# Fitting a nanobody to a topoisomerase Toprim domain

This site on the Toprim domain of *Streptomyces coelicolor* DNA topoisomerase 1 mixes hydrophobic loop residues with acidic and basic side chains. A binder faces the problem of covering nonpolar surface without stranding charged groups away from water.

Target: RRLVIVESPAKAKTIKGYLGPGYVVEASVGHIRDLPSGAAEVPEKYTGEVRRLGVDVEHDFQPIYVVNADKKSQVKKLKDLLKESDELFLATDEDREGEAIAWHLQEVLKPKIPVKRMVFHEIT

Starting nanobody: QLQLVESGGGLVQAGGSLRLSCTASGSVRIWGWFRQGPGKEREFVAYIRVRSDPLYYADSVKGRFTISRDNAKNTLYLQMNSLKSEDTAVYYCAAIYPLAGPASVWGKGTRVTVSS

Predicted starting complex, target first:
Amino acid sequence: RRLVIVESPAKAKTIKGYLGPGYVVEASVGHIRDLPSGAAEVPEKYTGEVRRLGVDVEHDFQPIYVVNADKKSQVKKLKDLLKESDELFLATDEDREGEAIAWHLQEVLKPKIPVKRMVFHEIT
Amino acid sequence: QLQLVESGGGLVQAGGSLRLSCTASGSVRIWGWFRQGPGKEREFVAYIRVRSDPLYYADSVKGRFTISRDNAKNTLYLQMNSLKSEDTAVYYCAAIYPLAGPASVWGKGTRVTVSS
Repeated sequence: RRLVIVESPAKAKTIKGYLGPGYVVEASVGHIRDLPSGAAEVPEKYTGEVRRLGVDVEHDFQPIYVVNADKKSQVKKLKDLLKESDELFLATDEDREGEAIAWHLQEVLKPKIPVKRMVFHEIT
Repeated sequence: QLQLVESGGGLVQAGGSLRLSCTASGSVRIWGWFRQGPGKEREFVAYIRVRSDPLYYADSVKGRFTISRDNAKNTLYLQMNSLKSEDTAVYYCAAIYPLAGPASVWGKGTRVTVSS
């Protein structure tokens, strides 16, 4: 069983039509992670000014990312689908934004099965 | 492509002032200024969010430097007053954009030389 994750529901519908049976296609639905709104959302392992700022100013300006509260149910759905899958395909666009989405998905889902990028150049 | 372009560097005498600018090609969430002096590691200078949440400065520049931004021009500023020779460095603009990946985006830097 093969799980395909895309950035939007519209793209999921299109790709589902091309792939057919044997594929489960699901959308991430916007941003699954973002910068924290305040210190309360920052993981407890971060302390001091890093916690207040939401960015690690001492380590190359690394952003702190947290799962958006309104995306926690979608993340759970994706994790549940992943448990029943033999392969994961990340079918986000080939631009900077699409690569970022793919990276966030891998960081949150932490898949233990083979992960591959899937590219659809001519979807209209 | 998301790009950051710094400007305003130059040669200035100790006690003088300079204003650095950084223009982004897209929307920014968080801005930062960093600098790298000769033979030193890059260090943090100042931080500002686009939506007027906390400002933060390194101790070495507090009271002398002021970070600000013009959201309409998508531009970050650093007003540097009472410059000292130890402020000599290449100054870098950094930004975190909406829907960013693992790395922040950096400019190529603008050189500031403070002569005694």

All structures and binding changes here are computed predictions, not experimental observations. Numbering is sequential along each chain and follows no antibody scheme.

At the start, binder Ile30, Phe34, Tyr47, Ile96 and Trp106 gather around target Phe61, while binder Arg29 and Arg42 form salt bridges with target Asp34 and Asp60, respectively. Each mutant is built from, and compared with, the best design so far, called the parent sequence.

## 1. W31M+P102N

Put simply, W31M+P102N is predicted to make the binder stick less tightly, and is dropped. Binder Asn102 keeps proline's contact with target Trp103 and adds a backbone hydrogen bond to target Gln62. Binder position 31 only grazes the target either way. Losing proline's rigidity or tryptophan's bulk may outweigh the new bond.

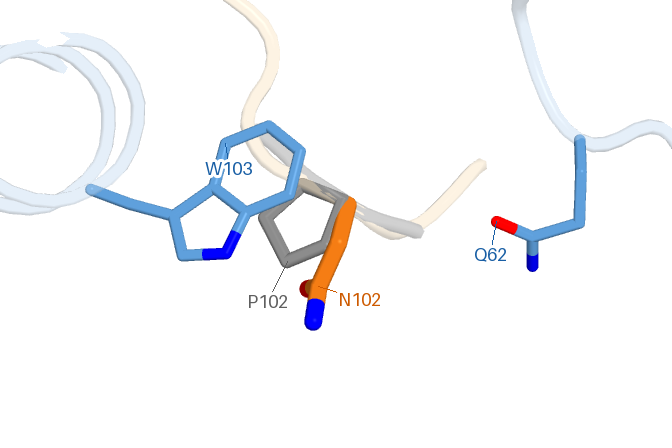
P102N beside target Gln62 and Trp103, with the old side chain gray, the new one orange and target residues blue. Here and below, any dashes link polar atoms that lie close in one sampled model; the text follows the consensus of the predictions, so the two can differ.

## 2. Y97Q+G101F

The predicted affinity with Y97Q+G101F trails that of the parent sequence, which stays. Binder Phe101 lies against target Ala100 and Trp103, but glycine's backbone hydrogen bond to target Tyr65 disappears, possibly a poor trade. Binder Gln97 only brushes target Arg96, where tyrosine has no steady contact.

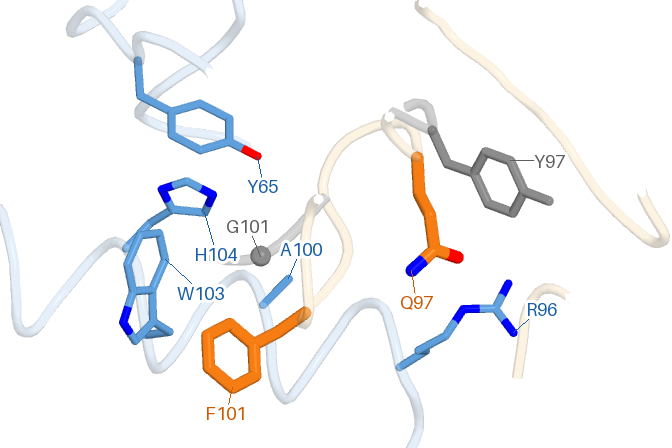
Y97Q+G101F among target Tyr65, Arg96, Ala100, Trp103 and His104.

## 3. L99G

With L99G, the binder is expected to rank alongside the parent sequence, which is retained. Binder Leu99 rests against target His31 and Glu97, whereas glycine hardly reaches the surface. Binder Tyr97 gains a hydrogen bond to target Arg96, which may compensate.

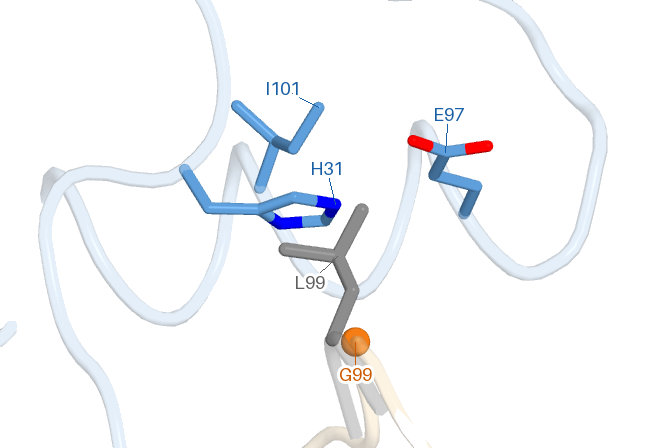
L99G near target His31, Glu97 and Ile101.

## 4. Y56K+A103T

In the model, Y56K+A103T leaves the binder sticking about as before, and is not kept. Binder Lys56 replaces tyrosine's packing against target Glu49 with a salt bridge and still touches target Leu53. Binder Thr103 loses alanine's faint contact with target Arg96. The new charge pair may do little more than repay the cost of shedding water.

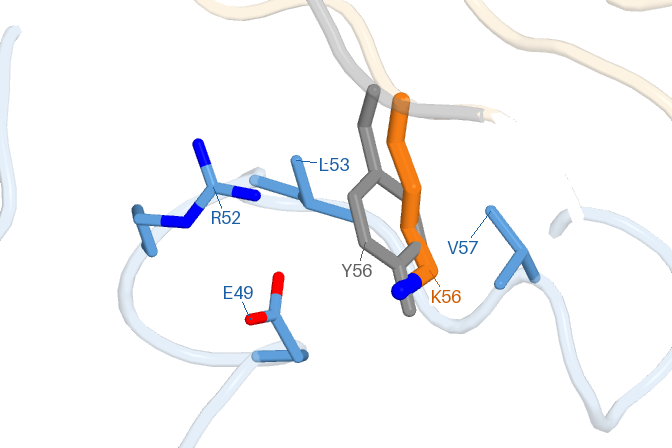
Y56K with target Glu49, Arg52, Leu53 and Val57.

## 5. D53G+L99G

The computed affinity with D53G+L99G slightly exceeds that of the parent sequence, and both substitutions carry forward. Binder Gly99 again gives up leucine's packing, while binder Tyr97 settles against target Arg96. Since L99G alone is neutral, D53G probably contributes, but neither residue at binder position 53 steadily touches the target, so the contacts do not explain how.

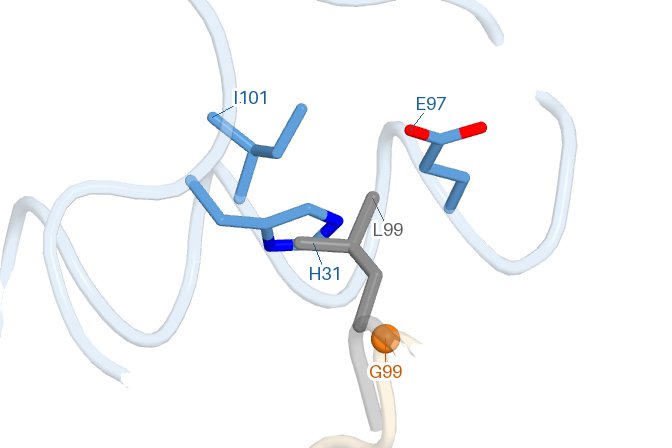
L99G beside target His31, Glu97 and Ile101.

## 6. Y97E+P98D

With Y97E+P98D, predicted binding is roughly level with the parent sequence, which stands. Binder Glu97 keeps tyrosine's contact with target Arg96 and adds a salt bridge to it, while binder position 98 remains marginal. The bridge from binder Arg42 to target Asp60 is lost, perhaps cancelling the gain.

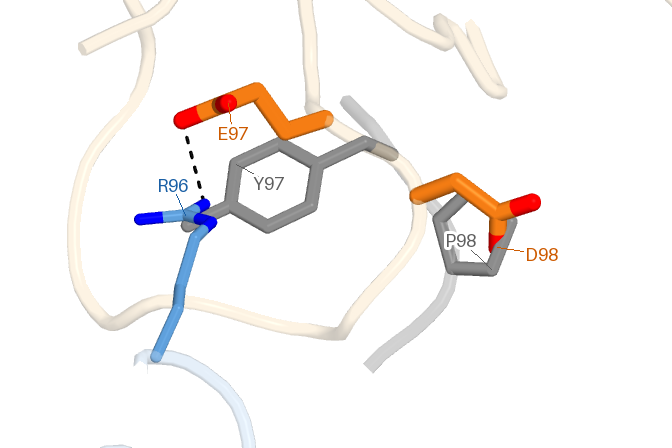
Y97E+P98D next to target Arg96.

## 7. Y97W+A100S

Y97W+A100S is predicted to leave the grip essentially unchanged, and is set aside. Binder Trp97 leans on target Arg96 as tyrosine does, and binder Ser100 preserves alanine's backbone hydrogen bonds to target Tyr65 and His104. Such bonds need no particular side chain, which may explain the tolerance.

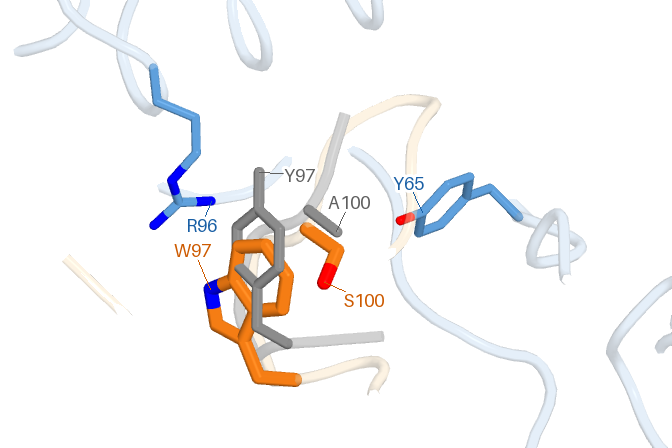
Y97W+A100S with target Tyr65 and Arg96.

## 8. P98D+G101Y

The modelled affinity with P98D+G101Y about equals that of the parent sequence, so neither is adopted. Binder Tyr101 retains glycine's backbone bond to target Tyr65 and reaches target Arg96. Binder Tyr97 and Asp98 lose touch with that arginine, suggesting that contact is merely redistributed.

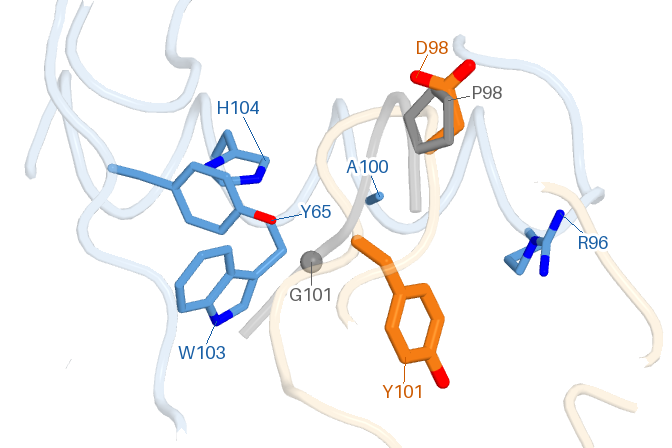
P98D+G101Y among target Tyr65, Arg96, Ala100, Trp103 and His104.

## 9. P54Y

With P54Y, the binder is expected to rank slightly above the parent sequence, and replaces it. Binder Pro54 contacts only target Leu53. Tyrosine keeps that contact, lies along target Arg52 and hydrogen-bonds to target Glu49 and Arg52. A ring tipped with a hydroxyl seems well suited to this partly nonpolar, partly charged helix.

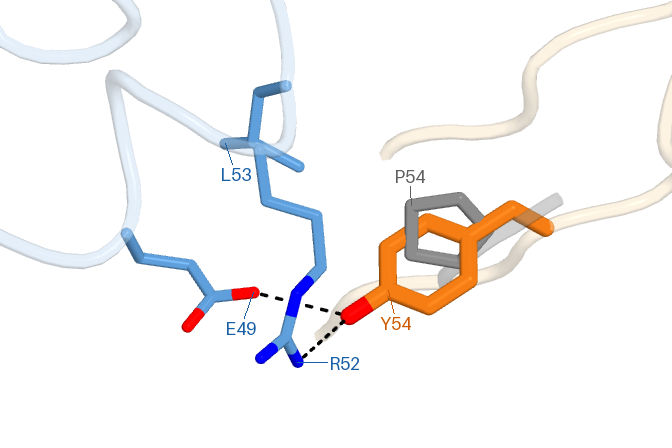
P54Y beside target Glu49, Arg52 and Leu53.

## 10. W31M+G101Y

Put simply, W31M+G101Y makes the modelled binder stick more tightly, and both substitutions are kept. Binder Tyr101 spreads across target Glu99, Ala100 and Trp103, and its backbone bonds to target Arg96 instead of Tyr65. Binder Met31, like tryptophan, only skims target Phe61. The added packing plausibly helps, but neither substitution is tested alone, and each appears earlier in a pair that brings no gain.

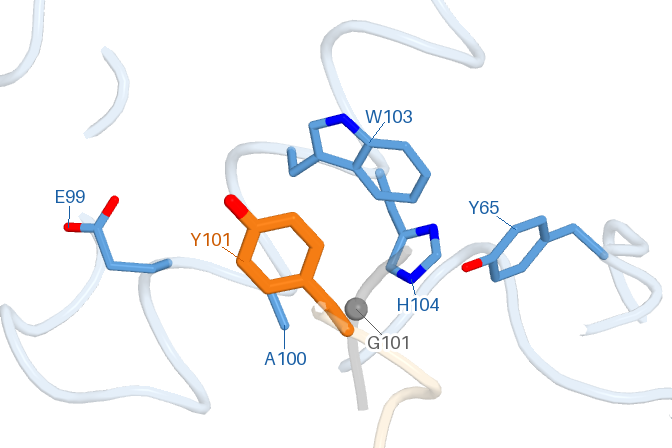
G101Y with target Tyr65, Glu99, Ala100, Trp103 and His104.

## 11. Y54D+A103Y

The predicted affinity with Y54D+A103Y falls far below that of the parent sequence, and the pair is discarded. The mutant cannot be placed reliably on the target, so its contacts are unknown. Binder Asp54 might repel target Glu49, tyrosine's hydrogen-bond partner, and binder Tyr103 might not fit where alanine meets target Pro63.

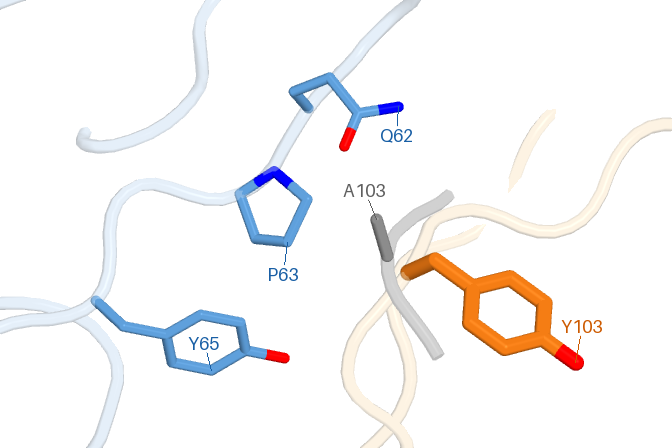
A103Y near target Gln62, Pro63 and Tyr65.

## 12. R49Q+A103E

With R49Q+A103E, the binder is predicted to rank below the parent sequence, which stays. Binder Gln49 lacks arginine's hydrogen bond to the backbone of target Leu53, perhaps because it is shorter. Binder Glu103 trades alanine's packing against target Pro63 for a glancing contact with target Gln62. Either loss could contribute.

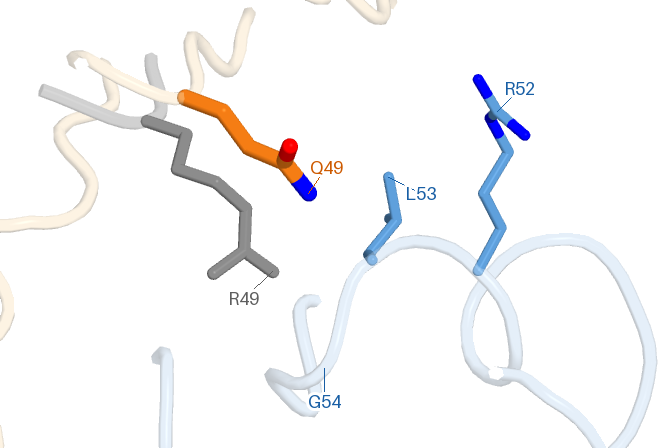
R49Q beside target Arg52, Leu53 and Gly54.

## 13. Y56H+S104L

Y56H+S104L is computed to make the binder stick far less tightly, and is rejected. Binder His56 loses tyrosine's contacts with target Glu49 and Leu53. Binder Leu104 touches target Phe61 and Pro63 but lacks serine's hydrogen bond to the backbone of target Asp60. The nanobody shifts, and its Arg29 loses the bridge to target Asp34, suggesting that one or both original residues help position it.

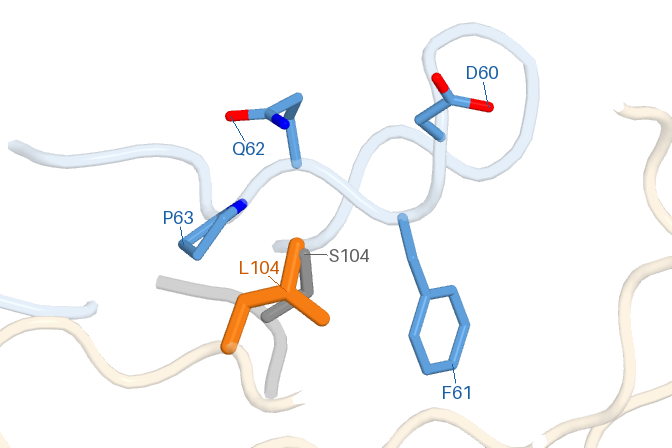
S104L with target Asp60, Phe61, Gln62 and Pro63, the old binder overlaid on the new pose.

## 14. Y101P+A103E

The expected affinity with Y101P+A103E lags far behind that of the parent sequence, which is retained. Of tyrosine's contacts, binder Pro101 keeps only target Trp103, and binder Glu103 again leaves target Pro63. Proline restricts the backbone and has no amide hydrogen, so it may distort this loop, though its effect is not isolated.

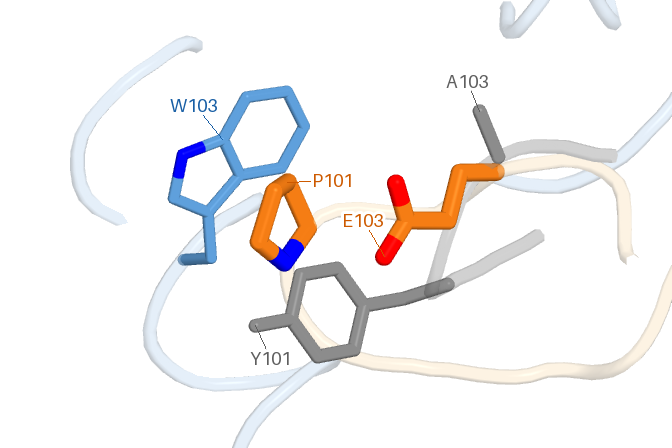
Y101P+A103E near target Trp103, the old binder overlaid on the new pose.

## 15. P98D

With P98D, the binder is predicted to rank alongside the parent sequence, so proline stays. Binder Asp98 loses proline's backbone hydrogen bond to target Arg96 and forms no salt bridge. A new bond from binder Tyr54 to target Arg52 may offset the loss.

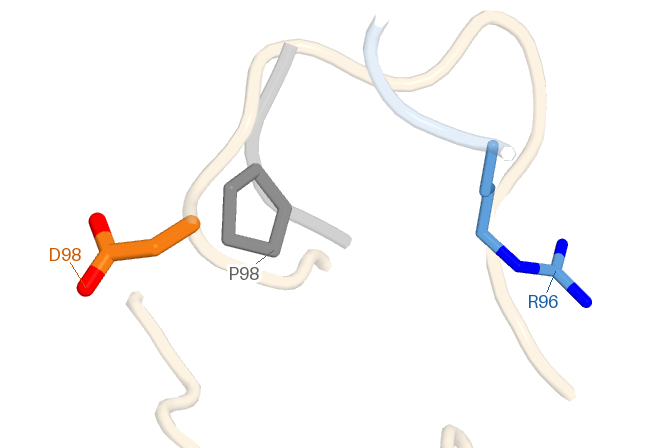
P98D beside target Arg96.

## 16. Y97E+A103E

Put simply, Y97E+A103E is predicted to tighten binding, and both substitutions are kept. Binder Glu97 turns tyrosine's faint contact with target Arg96 into a salt bridge, while binder Glu103 leaves target Pro63 and just brushes Gln62. The bridge is a tempting explanation, but it also forms in mutant 6 without benefit, and A103E appears in mutants that fare worse. The gain probably depends on the surrounding sequence.

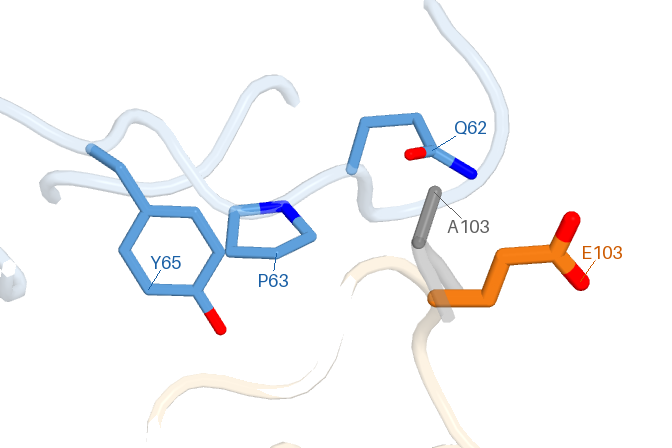
A103E with target Gln62, Pro63 and Tyr65.

## The resulting design

Mutant 16 is the best overall, carrying W31M+D53G+P54Y+Y97E+L99G+G101Y+A103E. It is predicted to bind far better than the starting nanobody, with a confidently modelled interface.

Final sequence: QLQLVESGGGLVQAGGSLRLSCTASGSVRIMGWFRQGPGKEREFVAYIRVRSGYLYYADSVKGRFTISRDNAKNTLYLQMNSLKSEDTAVYYCAAIEPGAYPESVWGKGTRVTVSS

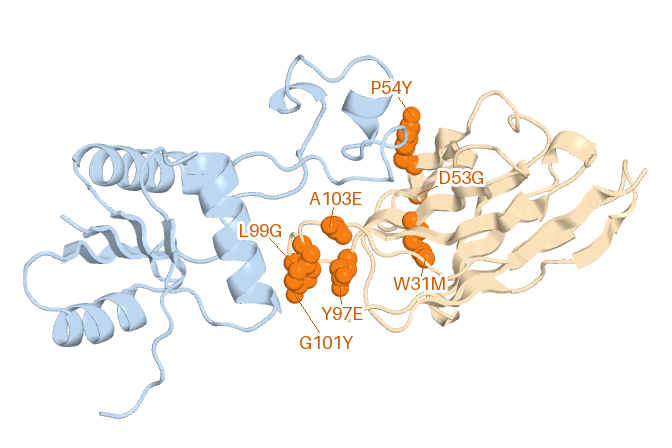
The whole final complex, with the target pale blue, the binder pale orange and side chains that differ from the start as orange spheres.

## What this target wants

The predictions favor a hydrophobic center with polar partners around it. Binder Ile30, Phe34, Phe44, Tyr47, Ile96 and Trp106 cover the target patch formed by Val55, Val57 and Phe61, while binder Arg29 and Arg42 pair with target Asp34 and Asp60. These positions are never substituted, so their importance is inferred from contacts.

Near target Glu49, Arg52 and Leu53, tyrosine at binder position 54 gives a slight predicted gain, and position 56 appears to accept tyrosine or lysine. In the binder's long loop, the favored combination has Glu97 facing target Arg96, small residues at 99 and 100 making backbone hydrogen bonds, and Tyr101 lying against the target helix. These accompany binder Met31, Gly53 and Glu103, whose roles remain unclear.

The predictions argue for keeping binder Arg49, Pro102 and the small, polar Ser104. They discourage aspartate at binder position 54, histidine at 56, proline or phenylalanine at 101 and tyrosine at 103, although all these cautions come from paired substitutions. An added salt bridge or hydrogen bond does not by itself ensure better predicted binding, so each needs weighing against the contacts lost elsewhere.